Student: The target here is the DUF6572 domain-containing protein from Cohnella, and the binder is a 67-residue minibinder. The site mixes greasy side chains with acids and a few basic residues, and it includes strands whose backbone carries polar groups of its own. A binder has to cover the grease without burying charges that go unanswered. These are the sequences I have.
Target: MSISESNVVDFIGTDRNENKVYLSISDHLGWTEAEEYNHLLLLQEKLNTYIEFVKSGQIYEDYPDACDKKIEIVLYSKFEISPIVREFLTRAEGFLRELGITLNQITKSE
Starting binder: GMTISMAVRDPELLDRVLDGSDTLDLPDGQPVRARREGSYLRVESDDPVVDIFALVDLFDEARRAAQ

Folding the sequences together gives this model.
Amino acid sequence: MSISESNVVDFIGTDRNENKVYLSISDHLGWTEAEEYNHLLLLQEKLNTYIEFVKSGQIYEDYPDACDKKIEIVLYSKFEISPIVREFLTRAEGFLRELGITLNQITKSE
Amino acid sequence: GMTISMAVRDPELLDRVLDGSDTLDLPDGQPVRARREGSYLRVESDDPVVDIFALVDLFDEARRAAQ
């Protein structure tokens, strides 16, 4: 249940007061130069899994409560993202918006 | 309130974490309501924000304790 498990959707949540469903990624990995390349590969694979979960309709079979709600993917990063990762997320956001999916990123605070 | 479903691939780990309870004690917050739904853990909170990192830490700790 983390970014290391590329074929799994980690969390799906709803707030009863919002017309949204959240698909959350738990990202515990660091962004040093030694880590960054492999981390981006994992993130790309993870996002592809989440996209297919939505596009295939599996989300609605597993979570009927997601029907008729806006879908938001949220990346929960343990560590501050680097500028390269921010640029990747900006491009991913544009792509996801074409599919009707919002992308957001939240870094763990103390 | 917030409802979260968390994929748990190890049913024995899920059973250890729940330990027959309908609540979970998160490291940094109030207990949340929790129950098993198939291969998912369903968590419900009156708080509009549930700390995903706390949930991950809880399961990581339970996995380490089983070693």
How far can we trust what is said about them?

Tutor: Only as far as a model can be trusted. Every structure and every binding outcome we discuss is computed by a structure predictor, not measured at the bench, so whether any of these designs really binds is unknown. Each design is compared with the best one so far, which we call the reference. At the outset that is the starting binder, and the model cannot place it on the target with any confidence.

Student: Then start near the front of the binder, in strand 1. The first design makes the change Thr3→Ser. What does Thr3 touch, and does losing a methyl group matter?

Tutor: With no reliable placement, no contact can be assigned to Thr3. The change is predicted to be harmless: the design ranks level with the reference, which stays as it is. Ser3 has no dependable contacts either. The two side chains are both small and carry a hydroxyl, so a similar result is unsurprising.

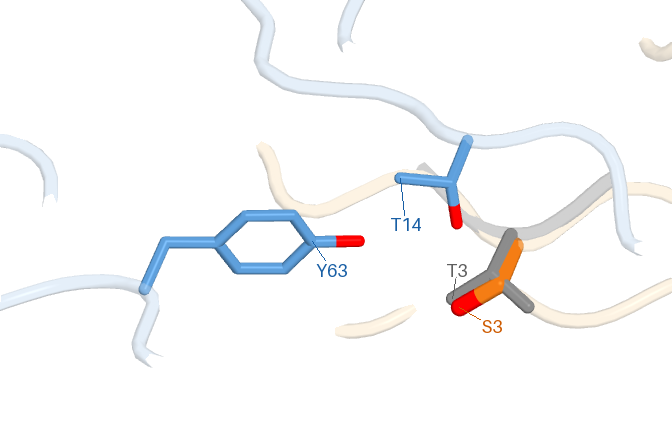
Close-up of Thr3→Ser, with the old side chain in gray, the new one in orange and target residues Thr14 and Tyr63 in blue. Dashes in these pictures mark polar contacts in a single prediction; the text counts only contacts that most of the models share.

Student: Next door in strand 1 is Ile4, a greasy residue. The next design tries Ile4→Met. Is there a contact to lose?

Tutor: None that can be named, since the reference still lacks a trustworthy pose. In silico, this design performs about as well as the reference, so Ile4 remains. Met4 isn't confidently placed. Both side chains are hydrophobic, which probably explains why the swap changes so little.

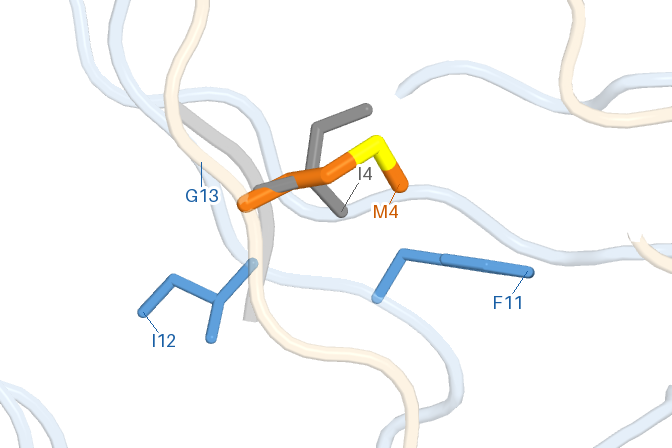
Close-up of Ile4→Met, with target residues Phe11, Ile12 and Gly13.

Student: Now to helix 2, where Leu55→Glu swaps a greasy side chain for a negative charge. What is Leu55 doing beforehand?

Tutor: Its role at the interface is unresolved, again for want of a reliable pose. The design underperforms the reference in silico, and Leu55 is kept. Glu55 gains no dependable contact. Placing a charge where a hydrophobic residue sat may be costly, but the contacts cannot show whether the harm arises at the interface or within the binder.

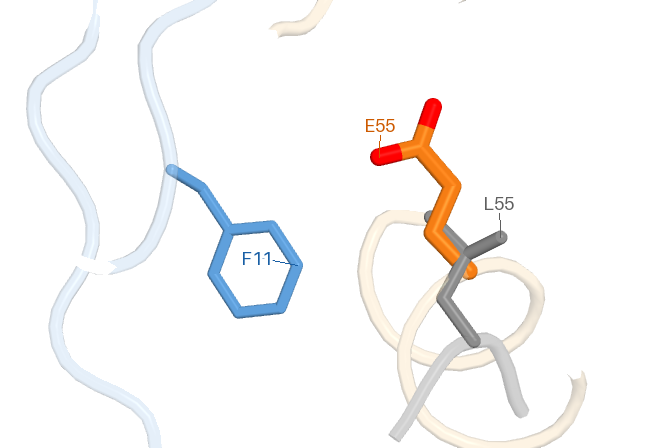
Close-up of Leu55→Glu, with target residue Phe11.

Student: Back at position 4, another design makes the change Ile4→Val, which is slightly smaller but still greasy. Does that shift anything?

Tutor: The old residue's contacts are as uncertain as before, and predicted binding is essentially unchanged. The reference keeps Ile4. Val4 has no confident placement, and as with Met, one hydrophobic side chain seems to stand in for another at this stage.

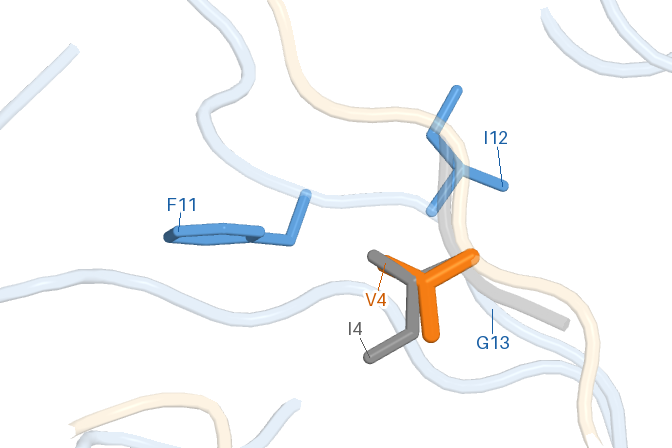
Close-up of Ile4→Val, with target residues Phe11, Ile12 and Gly13.

Student: Position 3 comes up again, this time as Thr3→Glu. That puts a long, negatively charged side chain in strand 1 where Thr3 has no assignable contact. How does it fare?

Tutor: This one is predicted to be helpful, and it becomes the new reference. The model now places the binder confidently, and the backbone of Glu3 hydrogen-bonds with the backbone of the target's Thr14. That bond doesn't depend on the side chain, though, so it doesn't explain why Glu does better than Thr or Ser.

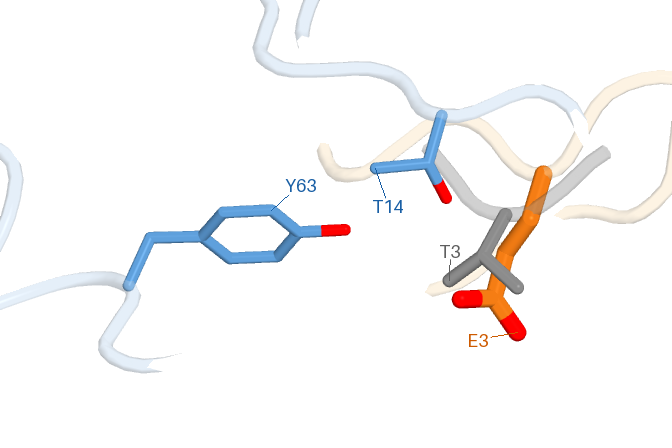
Close-up of Thr3→Glu, with target residues Thr14 and Tyr63.

Student: With a pose to look at, I can see Ile4 resting against the target's Phe11. The next design makes it aromatic: Ile4→Phe. Could two rings do better than one?

Tutor: The model says no, by a wide margin. Predicted binding is much weaker, and the reference keeps Ile4. The confident placement disappears, so Phe4 has no contacts we can rely on. A likely reason is size: the rigid ring is bulkier than Ile, Val or flexible Met, and there may not be room for it.

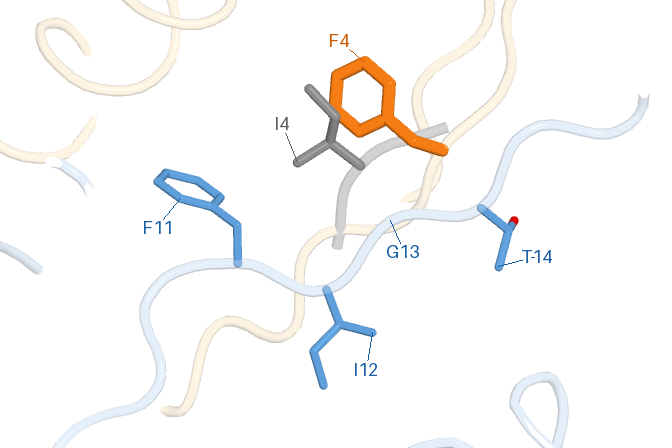
Close-up of Ile4→Phe, with target residues Phe11, Ile12, Gly13 and Thr14.

Student: Helix 2 has an aromatic residue already. Phe53 lies against the target's His28, Tyr76, Ser77, Lys78 and Lys108. What if it gains a hydroxyl, Phe53→Tyr?

Tutor: The design is predicted to bind less well than the reference, so Phe53 stays. Tyr53 loses the confident pose and, with it, any contact we could name. The ring is retained, so the added polar group is the plausible culprit, perhaps because it is poorly satisfied in a packed spot.

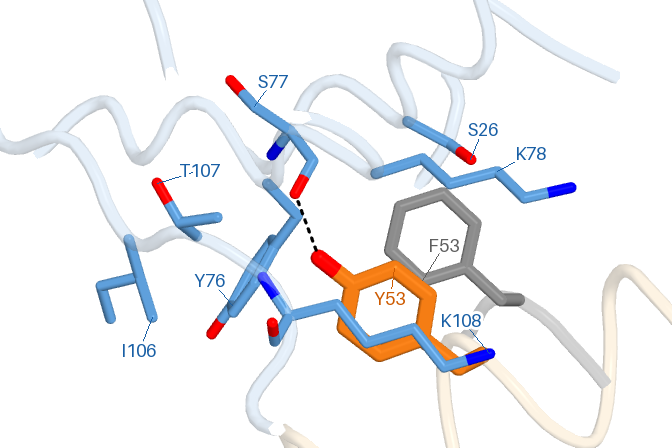
Close-up of Phe53→Tyr, with target residues Ser26, Tyr76, Ser77, Lys78, Ile106, Thr107 and Lys108.

Student: Ala7, also in strand 1, makes a backbone-to-backbone hydrogen bond with the target's Asp10, while its methyl side chain adds little. The change is Ala7→Asn. Does a polar side chain earn its place there?

Tutor: It does in the model: the design outperforms the reference in silico and replaces it. The backbone bond with Asp10 survives, the Asn7 side chain adds a hydrogen bond to the backbone of the target's Val9, and it also lies against Asp10. The extra polar contact is a reasonable explanation for the gain.

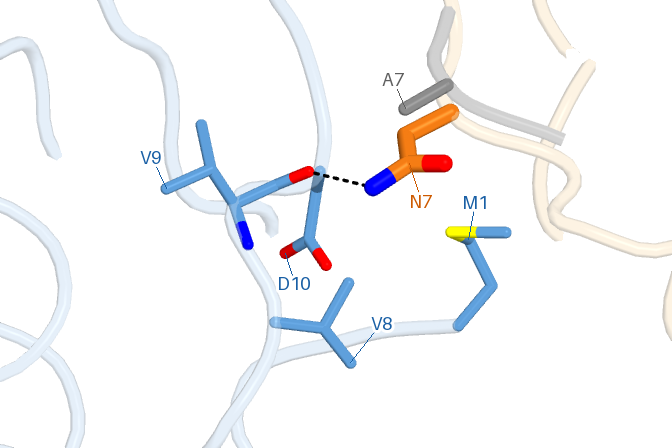
Close-up of Ala7→Asn, with target residues Met1, Val8, Val9 and Asp10.

Student: Ser5 pairs with the target too, backbone to backbone with Ile12. The next design makes the change Ser5→Leu, trading a small polar side chain for a greasy one. What follows?

Tutor: The change is predicted to strengthen binding, and Leu5 enters the reference. The backbone bond with Ile12 remains, and Leu5 now covers the target's Tyr63, so added hydrophobic contact probably helps. There are shifts elsewhere as well. The binder's Gly1 gains a backbone bond with Arg16, and Met2 moves from Gly13 and Tyr22 to Thr14 and Asp15. Val49 lets go of Tyr76.

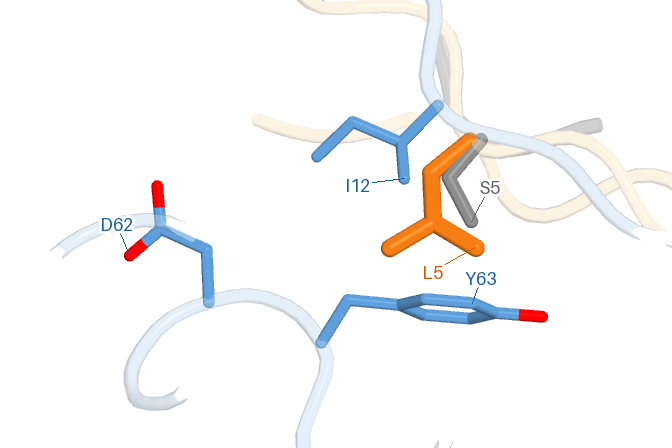
Close-up of Ser5→Leu, with target residues Ile12, Asp62 and Tyr63.

Student: Arg9 sits in the loop after strand 1, where it forms a salt bridge with the target's Glu5 and lies against Val8. Changing Arg9→Gln removes the charge. Is the salt bridge worth much?

Tutor: Apparently not much, according to the model. The design comes out about equal to the reference, which keeps Arg9 for now. Gln9 still covers Val8 but has no salt bridge with Glu5. Perhaps that charge pair is exposed to water and contributes little.

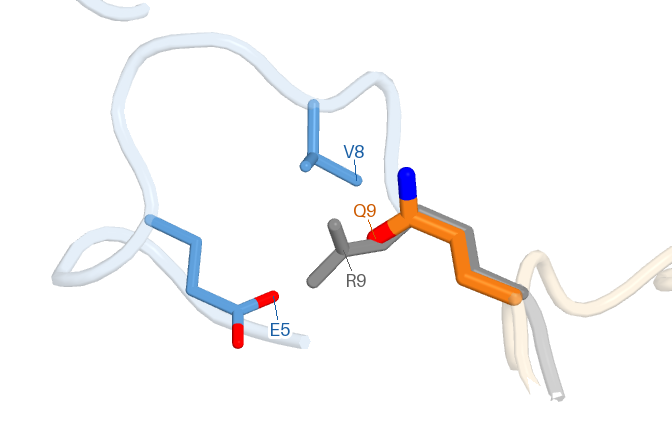
Close-up of Arg9→Gln, with target residues Glu5 and Val8.

Student: Asn7 holds the backbone of Val9 with its side chain, pairs with Asp10 through its own backbone, and lies against Asp10. Gln has the same amide on a longer arm. What does Asn7→Gln do?

Tutor: It is predicted to be very harmful, and Asn7 stays in the reference. Gln7 keeps the backbone bond with Asp10 but loses the side-chain hydrogen bond to Val9, and lies against Val8 instead. The extra length probably leaves the amide badly placed, so the right chemical group isn't enough by itself.

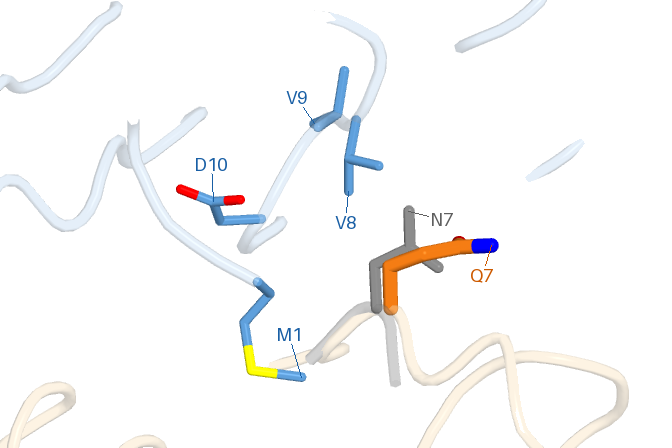
Close-up of Asn7→Gln, with target residues Met1, Val8, Val9 and Asp10.

Student: In helix 2, Val49 currently has no steady contact with the target. The next design makes the change Val49→Pro. Isn't proline risky in a helix?

Tutor: It can be, yet here predicted binding is stronger and Pro49 joins the reference. Pro49 itself makes no steady target contact at this point, so its direct contacts don't explain the gain. Elsewhere, Phe53 picks up Thr107 and loses Asp27, and the binder's Asp57 forms a salt bridge with Lys108. Met2 loses Thr14 and Asp15. Whether proline causes these shifts is uncertain.

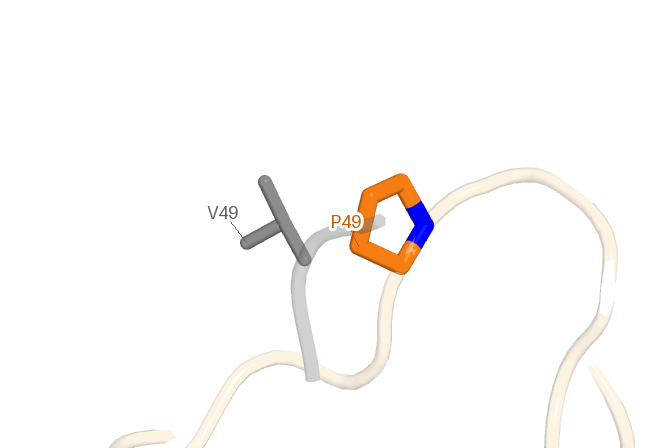
Close-up of Val49→Pro, where no target residue is close enough to be drawn.

Student: The next design carries three changes at once: Arg9→Gln again, Pro31→Thr in strand 3, and Asp51→Thr in helix 2. Arg9 still has its salt bridge with Glu5 and its contact with Val8, while Pro31 and Asp51 have no steady target contact. How do they do together?

Tutor: The trio outperforms the reference in silico, and all three changes are carried forward. Gln9 keeps Val8 and gives up the salt bridge. Thr31 and Thr51 still have no steady contact, while Met2 regains Gly13, Thr14 and Tyr22. Arg9→Gln made no real difference alone, in an earlier background, but Pro31→Thr and Asp51→Thr are never tested separately. The gain belongs to the set, and the contacts don't say which member matters.

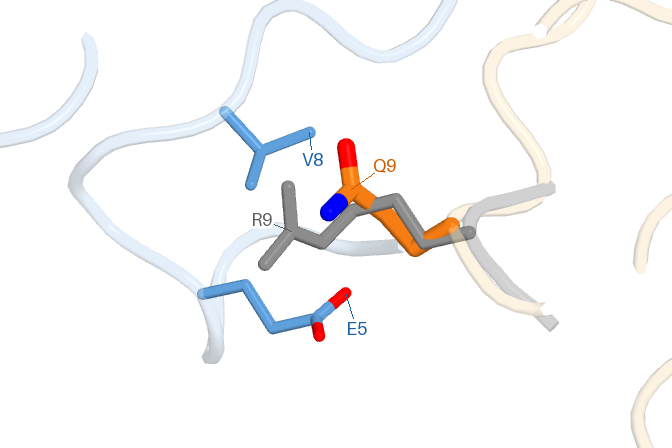
Close-up of Arg9→Gln from the three-change design, with target residues Glu5 and Val8.

Student: That leaves Met2, at the start of strand 1, covering Gly13, Thr14 and Tyr22. What happens with Met2→Leu, another greasy side chain of similar size?

Tutor: Predicted binding is weaker, so Met2 is retained. Leu2 still reaches Tyr22 and touches Asp15, but loses Gly13 and Thr14. Its branched shape may suit this spot less well than flexible Met, though that is only an inference.

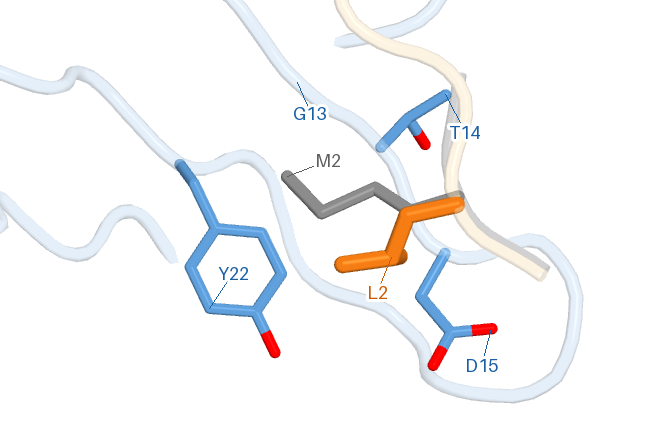
Close-up of Met2→Leu, with target residues Gly13, Thr14, Asp15 and Tyr22.

Student: Then consider trimming it instead. Met2→Ala gives up most of the side chain that covers Gly13, Thr14 and Tyr22. Does the design suffer?

Tutor: No, it is predicted to be helpful, and Ala2 enters the reference. It touches only Asp15, so counting contacts would point the wrong way. Perhaps a bulky greasy side chain is simply not needed here, which would also fit the poor showing of Leu, but the contacts don't prove it.

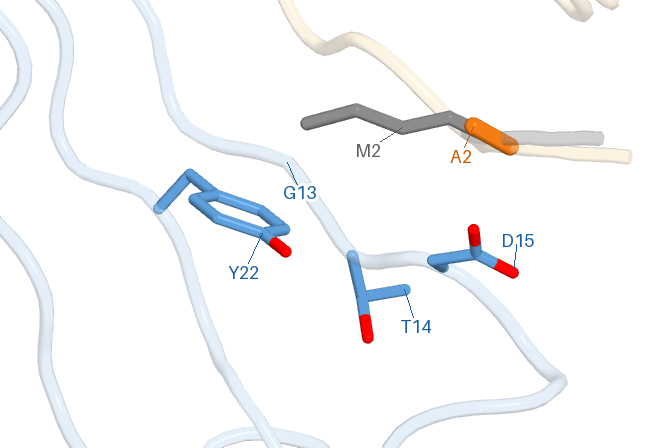
Close-up of Met2→Ala, with target residues Gly13, Thr14, Asp15 and Tyr22.

Student: Another three-change design makes Asn7→Trp, Gln9→Phe and Arg63→Ile together. Asn7 has its bonds to Val9 and Asp10, Gln9 covers Val8, and Arg63, in helix 2, only grazes the target's Met1. Do the greasier side chains pay off?

Tutor: They are predicted to weaken binding severely, and the reference is unchanged. The confident pose is gone, so none of the three new residues has a contact to report. Trp7 cannot be expected to replace the polar bond that Asn7 makes to Val9, which may be part of the trouble. Still, the three changes come together, and the blame can't be divided among them.

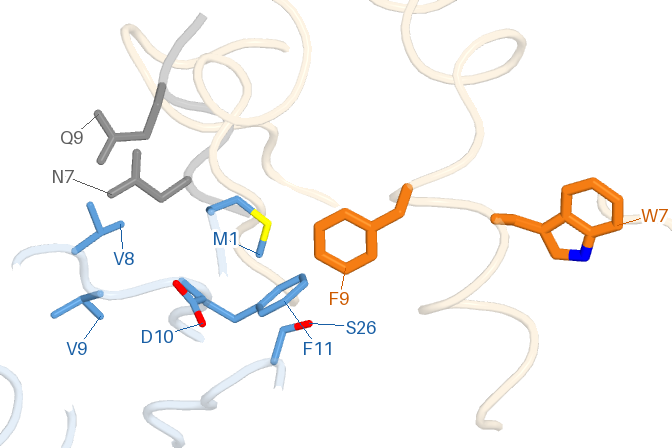
Close-up of Asn7→Trp and Gln9→Phe, laid onto the earlier design's pose, with target residues Met1, Val8, Val9, Asp10, Phe11 and Ser26.

Student: So which design ends up on top, and how does it compare with the start?

Tutor: The best is the design that gained Ala2, and it far outperforms the starting binder in silico, with a confidently predicted interface.
Final binder: GAEILMNVQDPELLDRVLDGSDTLDLPDGQTVRARREGSYLRVESDDPPVTIFALVDLFDEARRAAQ

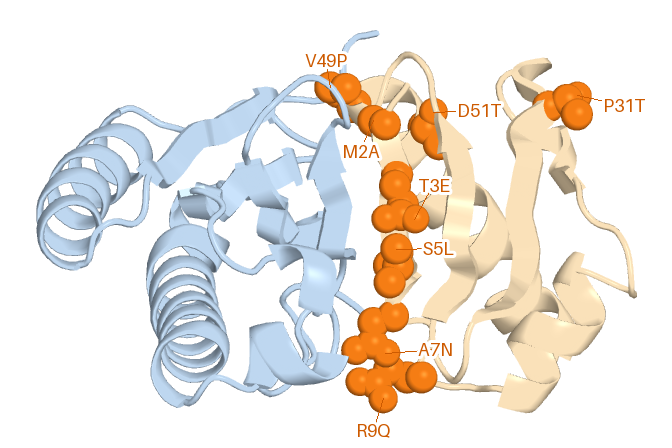
The whole final complex, with the target in pale blue, the binder in pale orange and the side chains that differ from the start as orange spheres.

Student: What does this target want from a binder, then?

Tutor: The predictions favor a strand that pairs with the target's backbone and a helix that covers its grease. In strand 1, Gly1, Glu3, Leu5 and Asn7 bond through their backbones with Arg16, Thr14, Ile12 and Asp10. Position 7 favors Asn, whose side chain also reaches Val9's backbone; avoid the longer Gln. Position 5 favors a greasy Leu over Ser, against Ile12 and Tyr63. At position 4, keep a modest aliphatic residue such as Ile against Phe11, and avoid Phe; Val and Met look neutral, but only in the starting background.

Position 3 favors Glu, which in the final model also hydrogen-bonds to Tyr63, even though it lies near the like-charged Asp65. Position 2 favors small Ala over Met, and Met over Leu. At position 9, Gln seems to serve as well as Arg, so the charge looks dispensable.

In helix 2, keep Phe53 without a hydroxyl against Tyr76, Ser77, Thr107 and Lys108, with Ile52 and Val56 covering Phe11. Pro49 is favored, and in the final model it meets Tyr76 and Ile106. Avoid a negative charge at position 55. Acids do suit the places where they meet a base: Asp57 pairs with Lys108, and Glu44, in strand 4, with Arg16. Nearby, Tyr40 hydrogen-bonds to Asp62. Those last three binder residues are never varied, so their value is inferred from contacts alone. The benefit of Thr31 and Thr51 also stays unresolved, because they arrive together with Gln9.